Target sequence, a DUF2496 domain-containing protein from an unclassified Mesorhizobium (possibly a single domain of it): MSSDEDLDLLMDAVSEHMDIASQAGVPADEVVDVVMLASARFLIDKMPVDQVLVVLRKACDDLQLRMPQMKENPEVKH

Starting binder, an 83-residue minibinder: SEEIREEVKEFIEFLRDMLEELKEEVPEDNEEANRMLKRAERRINEFEDYVNNNPDASEEELKLVEIMLLLIQMMLLMVKMMI

Backbone model:
Amino acid sequence: MSSDEDLDLLMDAVSEHMDIASQAGVPADEVVDVVMLASARFLIDKMPVDQVLVVLRKACDDLQLRMPQMKENPEVKH
Amino acid sequence: SEEIREEVKEFIEFLRDMLEELKEEVPEDNEEANRMLKRAERRINEFEDYVNNNPDASEEELKLVEIMLLLIQMMLLMVKMMI
């Protein structure tokens, strides 16, 4: 169902609502927490728990791979 | 179910180790990162208490706890990105 266009629109909508909450005075850590909890609830409602675990484990792995950990010169900086 | 329960306990310990490492790395004047660490710590404590207080928790319930622990892991990874 999703396309790259739909995902870009979703990203914009989520970011806009997070910005609205921030402007209303919600601290950023609470905004992030709510979005994460809402995401987990959405997944639990749509798929079996075992699949939710697969999705979230992959998300954590992907996030960890994007961490800037290259100050030790792992010979990838060109 | 005892196997999953042990996995959950090991994951909690992993997250505590990560939390303690981050507490040493995050500057005290970084208010947002420190609030996220305090929130993560509170969540870790709550789920540890749940697991300890529910020795007969079902496999399904323990998998739900694991989902929440993954959210905590994501929060801690975000703190690492902020520093």

The target's site was largely helical. A nonpolar surface, including Val32, Met36, Leu37, Ile44, Leu53, Leu56, Cys60 and Leu63, was bordered by the acidic Asp29, Glu30, Asp33 and Asp50 and the basic Arg57. The binder laid helix 3 along this surface, while arginines on helix 2 faced the target's Asp29, Glu30 and Asp33.

All structures and effects were computed, and none was measured by experiment. Each candidate carried replacements in the binder and was compared with the working design, the best found up to that point. Replacements were carried forward only where stated.

## Candidate 1

This candidate combined p.Glu32Asp in helix 2 with p.Met68Leu and p.Leu77Arg in helix 3. Glu32 had grazed target Ala28, Met68 had rested on target Leu37, and Leu77 on target Cys60 and Leu63. The variant's predicted grip on the target was much looser than before.

Asp32 still grazed Ala28, and Leu68 hardly reached Leu37. Arg77 formed hydrogen bonds and a salt bridge to target Asp61 but left Leu63, while binder Met78 lost target Met36. The polar gains apparently could not offset the lost nonpolar packing.

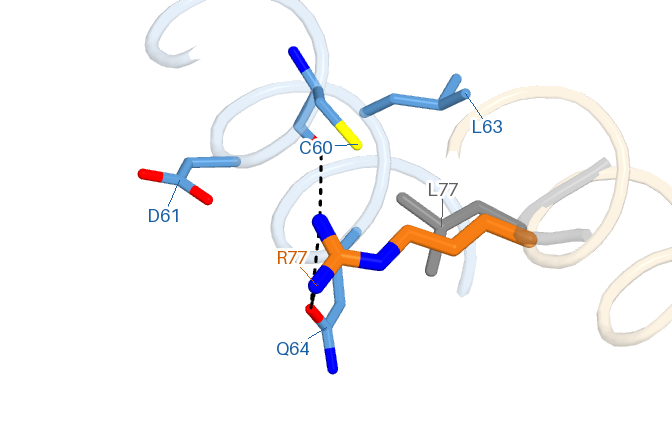
The p.Leu77Arg replacement near target Cys60, Asp61, Leu63 and Gln64, with the old side chain gray, the new one orange and target residues blue. Throughout, dashed lines are the polar contacts of just the one model drawn; the text follows the consensus of the predictions, so the two can differ.

## Candidate 2

In helix 3, p.Gln73Val replaced a glutamine that lay against target Cys60. On this prediction, the replacement would make binding weaker.

Val73 still met Cys60, so the contacts did not explain the loss. A β-branched residue may have suited the helix less well.

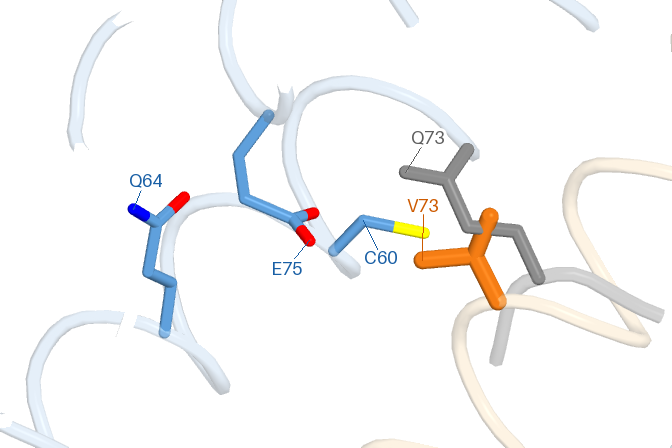
The p.Gln73Val replacement beside target Cys60 and Gln64.

## Candidate 3

Here p.Glu32Ile and p.Arg39Asn in helix 2 accompanied p.Ile67Phe in helix 3. Glu32 had brushed target Ala28, Arg39 had formed salt bridges to target Asp29, Glu30 and Asp33, and Ile67 had nestled among target Ile44, Val52, Leu53 and Leu56. Due to these replacements, the modelled interaction was severely undermined.

The binder could not be placed reliably, leaving the new contacts unknown. Lost charge pairing or crowding by the phenylalanine ring were both plausible causes.

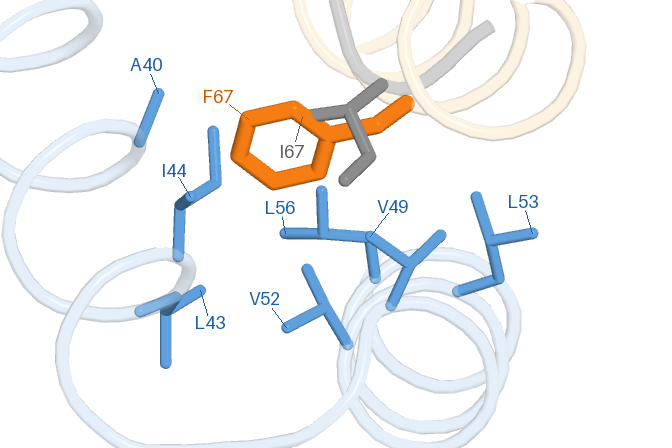
The p.Ile67Phe replacement among target Ile44, Val52, Leu53 and Leu56.

## Candidate 4

The replacements were p.Arg43Thr, p.Leu77Ile and p.Met78Tyr. Arg43 in helix 2 had paired with target Asp33; in helix 3, Leu77 had covered target Cys60 and Leu63, and Met78 target Val32 and Met36. This variant's computed grip was far looser than before.

Ile77 kept its partners and added target Gln64, but neither Thr43 nor Tyr78 held a stable contact. Losing a salt bridge and a nonpolar anchor together probably accounted for the decline.

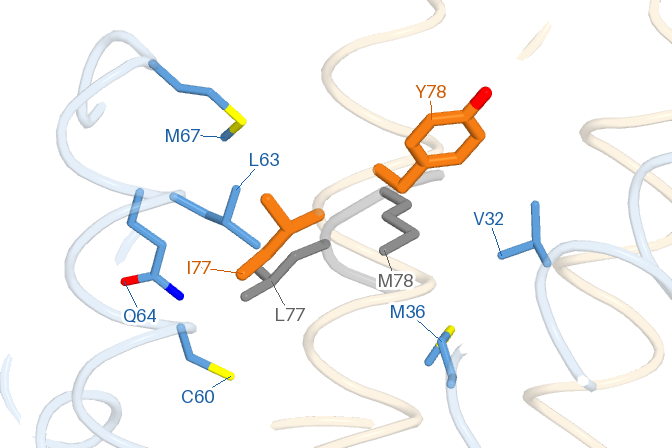
The p.Leu77Ile and p.Met78Tyr replacements near target Val32, Met36, Cys60 and Leu63.

## Candidate 5

With p.Met75Asp, an acid replaced a helix 3 methionine that leaned on target Asp33. On this prediction, binding would be essentially no different.

Asp75 sat near the like-charged Asp33, and binder Arg39 lost target Glu30. Meanwhile, binder Glu32 gained a hydrogen bond to the backbone of target Asp29, and binder Leu64 reached target Ile44. These shifts may have cancelled out.

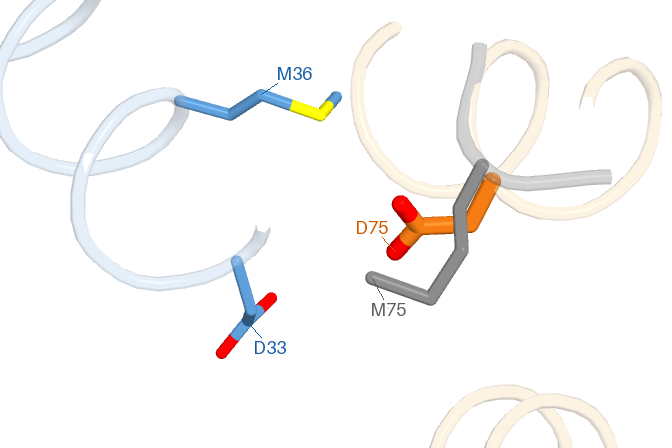
The p.Met75Asp replacement near target Asp33 and Met36.

## Candidate 6

In helix 2, p.Arg35Tyr removed an arginine that both lay against target Asp29 and formed a salt bridge with it. Due to this replacement, the predicted interaction was undermined.

Tyr35 still touched Asp29 but, being neutral, could not preserve the salt bridge. Charge therefore seemed to matter more here than contact alone.

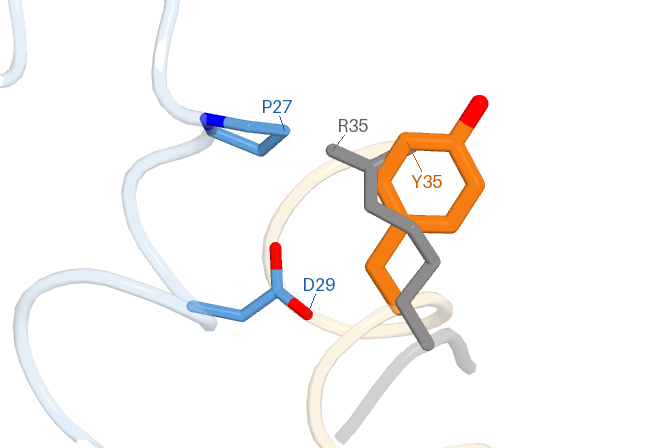
The p.Arg35Tyr replacement beside target Pro27 and Asp29.

## Candidate 7

The replacement p.Gln73Ser shortened the helix 3 side chain that met target Cys60. The variant's modelled grip was much looser than before.

Ser73 made no lasting contact with the target. It was probably too short to reach Cys60, which even valine had managed.

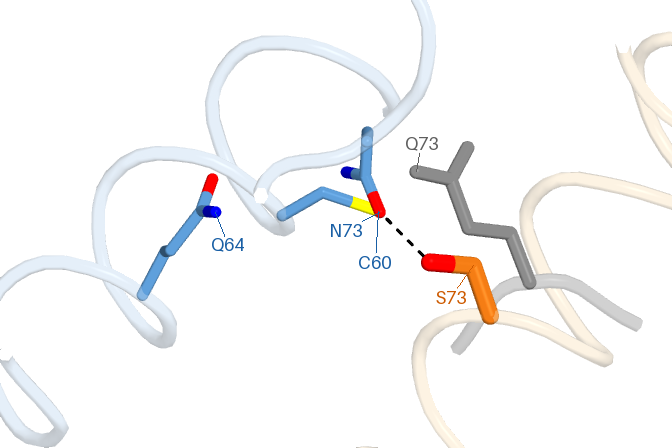
The p.Gln73Ser replacement near target Cys60 and Gln64.

## Candidate 8

Met68, which extended from helix 3 to target Leu37, underwent the replacement p.Met68Val. On this prediction, the change would make binding weaker.

Val68 had no consistent partner on the target. As with leucine earlier, a shorter, branched side chain seemed unable to span the gap as methionine had.

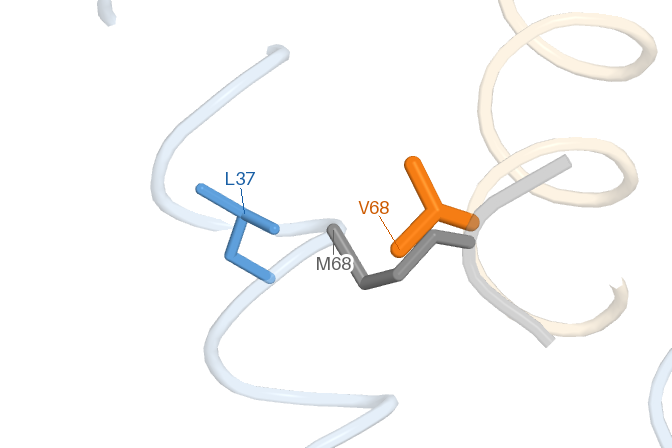
The p.Met68Val replacement opposite target Leu37.

## Candidate 9

Near the start of helix 3, p.Glu60Leu replaced a glutamate resting on target Val49. With this replacement, the computed interaction was essentially undisturbed.

Leu60 rested on Val49 in turn, and binder Arg35 lost its packing on target Asp29. The position probably lay too near the rim for added hydrophobicity to help.

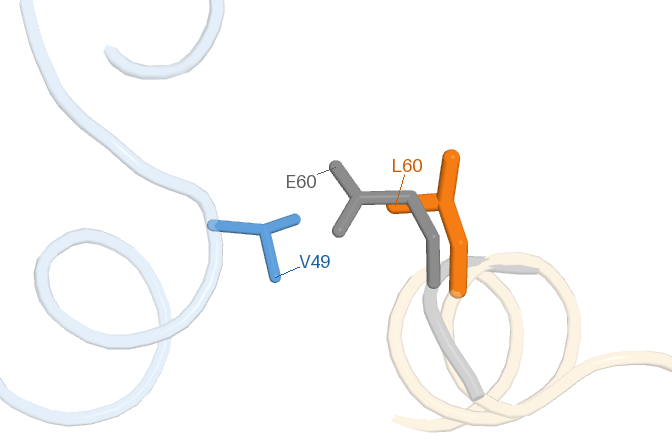
The p.Glu60Leu replacement beside target Val49.

## Candidate 10

This candidate joined p.Arg43His, p.Leu70Trp and p.Gln73Met. Arg43 had paired with target Asp33, Leu70 in mid-helix 3 had covered target Leu56, Arg57 and Cys60, and Gln73 had also met Cys60. The variant's predicted grip was looser than before.

His43 offered Asp33 a hydrogen bond in place of the salt bridge, Met73 kept Cys60, and Trp70 added target Val76. Nearby, binder Leu71 traded target Leu37 for Leu56, which binder Met74 lost. The weaker pairing or the bulky indole could have been responsible.

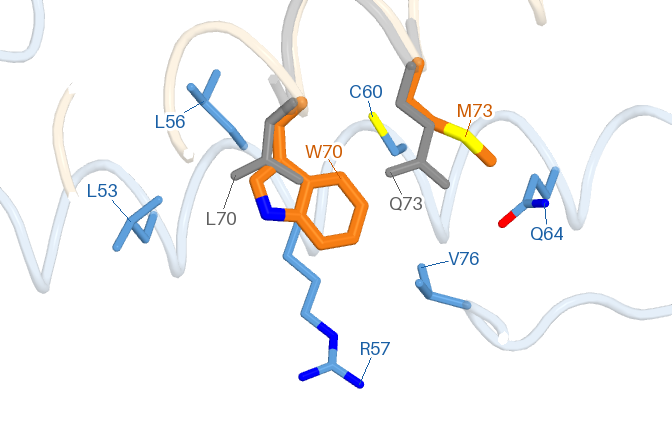
The p.Leu70Trp and p.Gln73Met replacements near target Leu56, Arg57, Cys60 and Val76.

## Candidate 11

In the middle of helix 3, p.Leu71Phe enlarged a residue seated on target Met36, Leu37 and Ala40. On this prediction, the replacement would make binding much weaker.

Phe71 kept Met36 and Ala40 and reached target Ser39 and Leu56, but abandoned Leu37. The rigid ring probably fitted this hollow poorly despite its wider reach.

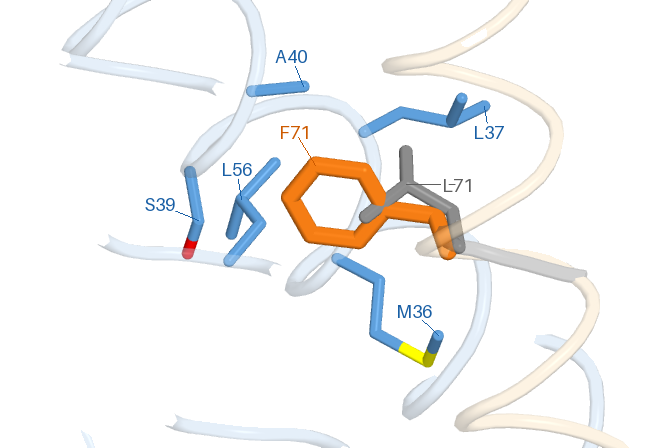
The p.Leu71Phe replacement among target Met36, Leu37, Ser39, Ala40 and Leu56.

## Candidate 12

Helix 3 received p.Glu60Phe, p.Leu64Phe and p.Glu66Leu. Glu60 had rested on target Val49, Leu64 had skimmed target Ile44 and Val49, and Glu66 had lain on target Leu53 while pairing with target Arg57. Due to these replacements, the modelled interaction was undermined.

Phe60 kept Val49 and Phe64 settled on Ile44, but Leu66 scarcely reached either former partner. Its lost contacts were a likely cost, even though binder Glu7 now paired with Arg57.

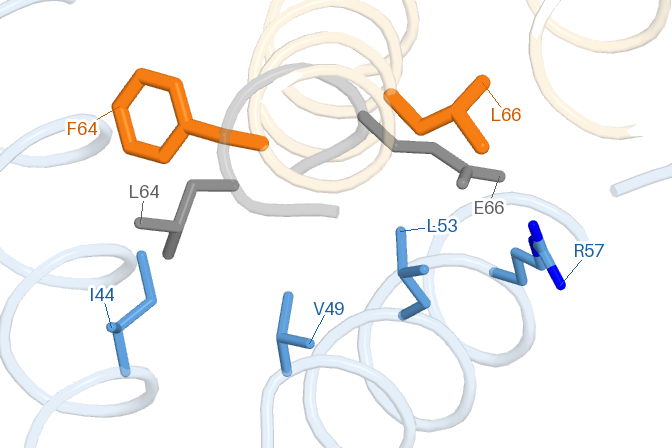
The p.Glu66Leu and p.Leu64Phe replacements near target Ile44, Val49, Leu53 and Arg57.

## Candidate 13

The replacements were p.Glu32Ser, p.Leu64Ile and p.Leu70Arg. Glu32 had only brushed target Ala28, and Leu64 target Ile44 and Val49, whereas Leu70 had sat firmly on target Leu56, Arg57 and Cys60. This variant's computed grip was looser than before.

Ser32 hydrogen-bonded to target Asp29, and Ile64 remained marginal. Arg70 retained the leucine's partners but brought a positive charge close to Arg57, so repulsion may have contributed.

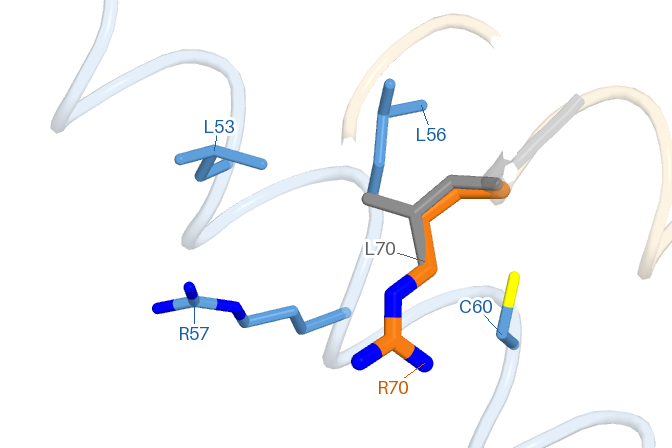
The p.Leu70Arg replacement near target Leu56, Arg57 and Cys60.

## Candidate 14

With p.Gln73Arg, a longer, charged side chain replaced the helix 3 glutamine on target Cys60. On this prediction, the replacement would make binding stronger, and it was carried into the working design.

Arg73 kept Cys60 while forming a salt bridge to target Asp61 and a hydrogen bond to target Gln64. Binder Leu77 also gained Gln64, although binder Met74 lost target Leu56. Arginine apparently supplied the reach and charge that glutamine, valine and serine had lacked.

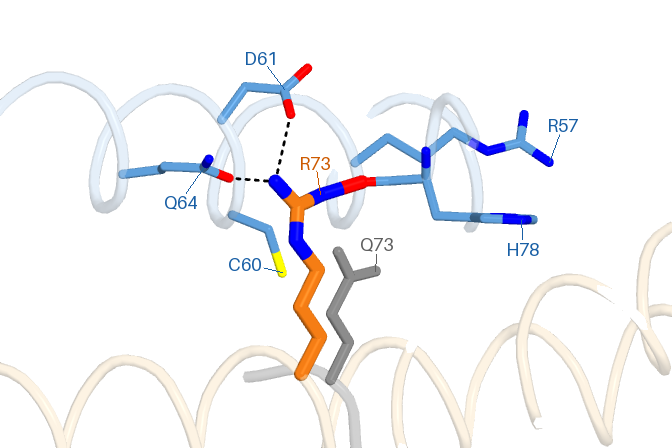
The p.Gln73Arg replacement beside target Cys60, Asp61 and Gln64.

## Candidate 15

Here p.Glu10Lys in helix 1 accompanied p.Leu70Lys and the reversion p.Arg73Gln. In the working design, Glu10 had grazed target Val76, Leu70 had covered target Leu53, Leu56 and Arg57, and Arg73 had engaged target Cys60, Asp61 and Gln64. Due to these replacements, the predicted interaction was severely undermined.

No dependable binding arrangement emerged. The reversion removed the arginine paired with Asp61, and Lys70 may have repelled Arg57, but the effects could not be separated.

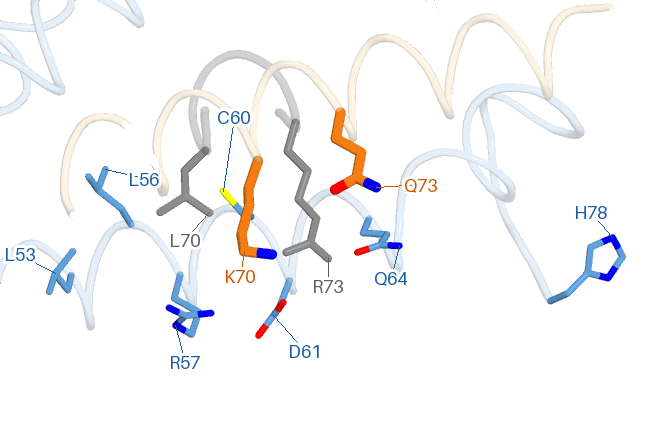
The p.Leu70Lys and p.Arg73Gln replacements near target Leu56, Arg57, Asp61 and Gln64.

## Candidate 16

Late in helix 3, p.Leu77Asp replaced a leucine surrounded by target Cys60, Leu63, Gln64, Met67 and Met70. The variant's modelled grip was far looser than before.

Asp77 retained only a glancing contact with Gln64. A short, charged side chain probably left this mostly nonpolar patch uncovered.

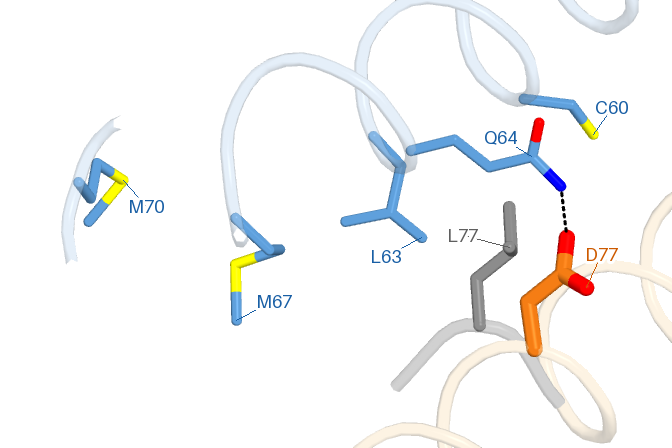
The p.Leu77Asp replacement near target Cys60, Leu63, Gln64, Met67 and Met70.

## Candidate 17

This candidate combined p.Glu32Gln, p.Arg43Trp and p.Leu70Val. Glu32 had skimmed target Ala28, Arg43 had paired with target Asp33, and Leu70 had covered target Leu53, Leu56 and Arg57. On this prediction, the replacements would make binding weaker.

Gln32 stayed peripheral, Trp43 hardly met Asp33, and Val70 lost Leu53. The missing salt bridge and the reduced packing could each have contributed.

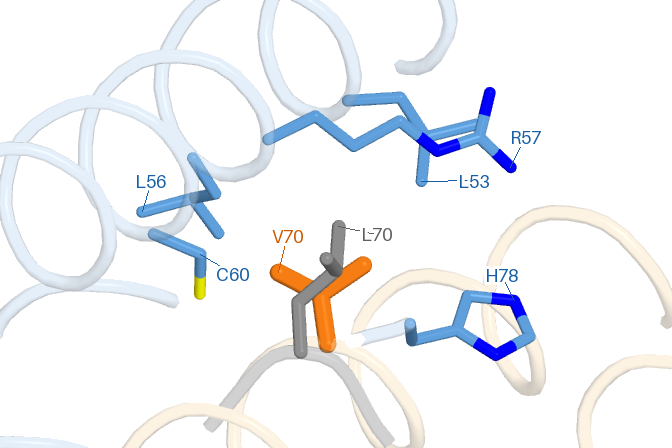
The p.Leu70Val replacement near target Leu53, Leu56 and Arg57.

## Candidate 18

Helix 3 received p.Leu64Tyr, p.Ile67Val and p.Met78Phe. Leu64 had only skimmed target Ile44 and Val49, Ile67 had met target Ile44, Val52, Leu53 and Leu56, and Met78 had covered target Val32 and Met36. Due to these replacements, the computed interaction was reinforced, and all were carried forward.

Tyr64 settled on Ile44 and Val49, the smaller Val67 kept Val52 and Leu53, and Phe78 added target Leu63 to the methionine's partners. Binder Met75 gained target Met36, while binder Arg39 lost target Glu30 and binder Met68 lost target Leu37. The rings plausibly filled space at both ends of the nonpolar surface, although no replacement was tested alone.

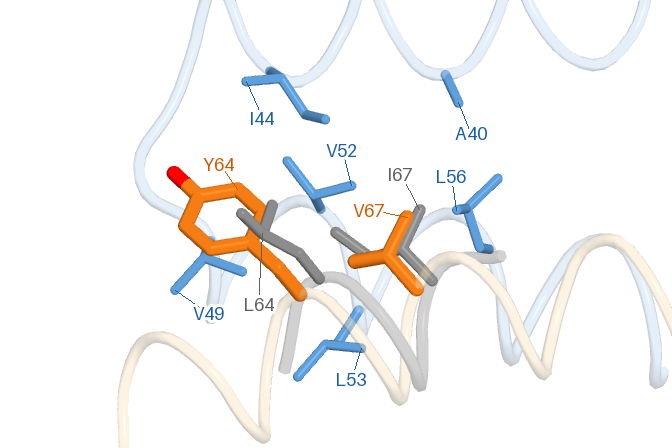
The p.Ile67Val and p.Leu64Tyr replacements near target Ile44, Val49, Val52 and Leu53.

## The resulting design

Candidate 18 was the best overall, carrying p.Leu64Tyr, p.Ile67Val, p.Gln73Arg and p.Met78Phe. It was predicted to bind far more strongly than the starting binder, with a confidently modelled interface.

Final sequence: SEEIREEVKEFIEFLRDMLEELKEEVPEDNEEANRMLKRAERRINEFEDYVNNNPDASEEELKYVEVMLLLIRMMLLFVKMMI

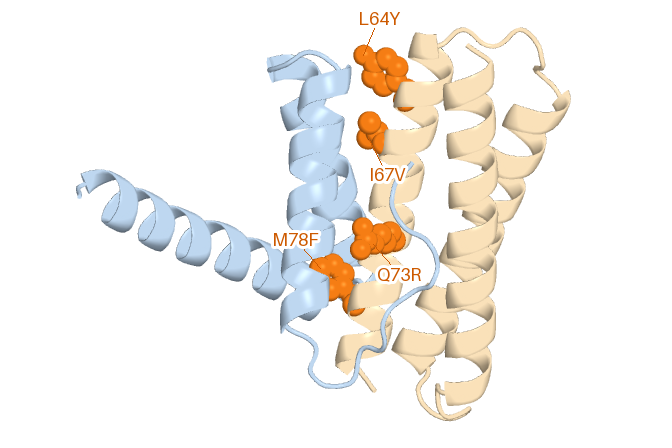
The final complex, with the target pale blue, the binder pale orange and side chains that differ from the start as orange spheres.

## What the predictions favored

The predictions favored a nonpolar face on binder helix 3, with leucines at 70, 71 and 77 covering the target's Leu53 and Leu56, Leu37 and Ala40, and Cys60 and Leu63, respectively. Binder Met74 and Met81 completed this face. Tyr64, Val67 and Phe78 were favored as a set, while binder positions 60 and 75 each tolerated a change of polarity.

Around that core, the predictions favored complementary charge: binder Arg35, Arg39 and Arg43 facing target Asp29 and Asp33, and binder Arg73 reaching target Asp61. Binder Lys63 and Glu66 paired with target Asp50 and Arg57, although Lys63 was never varied.

Single replacements argued against tyrosine at binder position 35, valine at 68, phenylalanine at 71, short side chains at 73 and aspartate at 77. Combined replacements argued less certainly against positive charge at 70 or 77, tyrosine at 78, and giving up the salt bridges from 39, 43 or 66.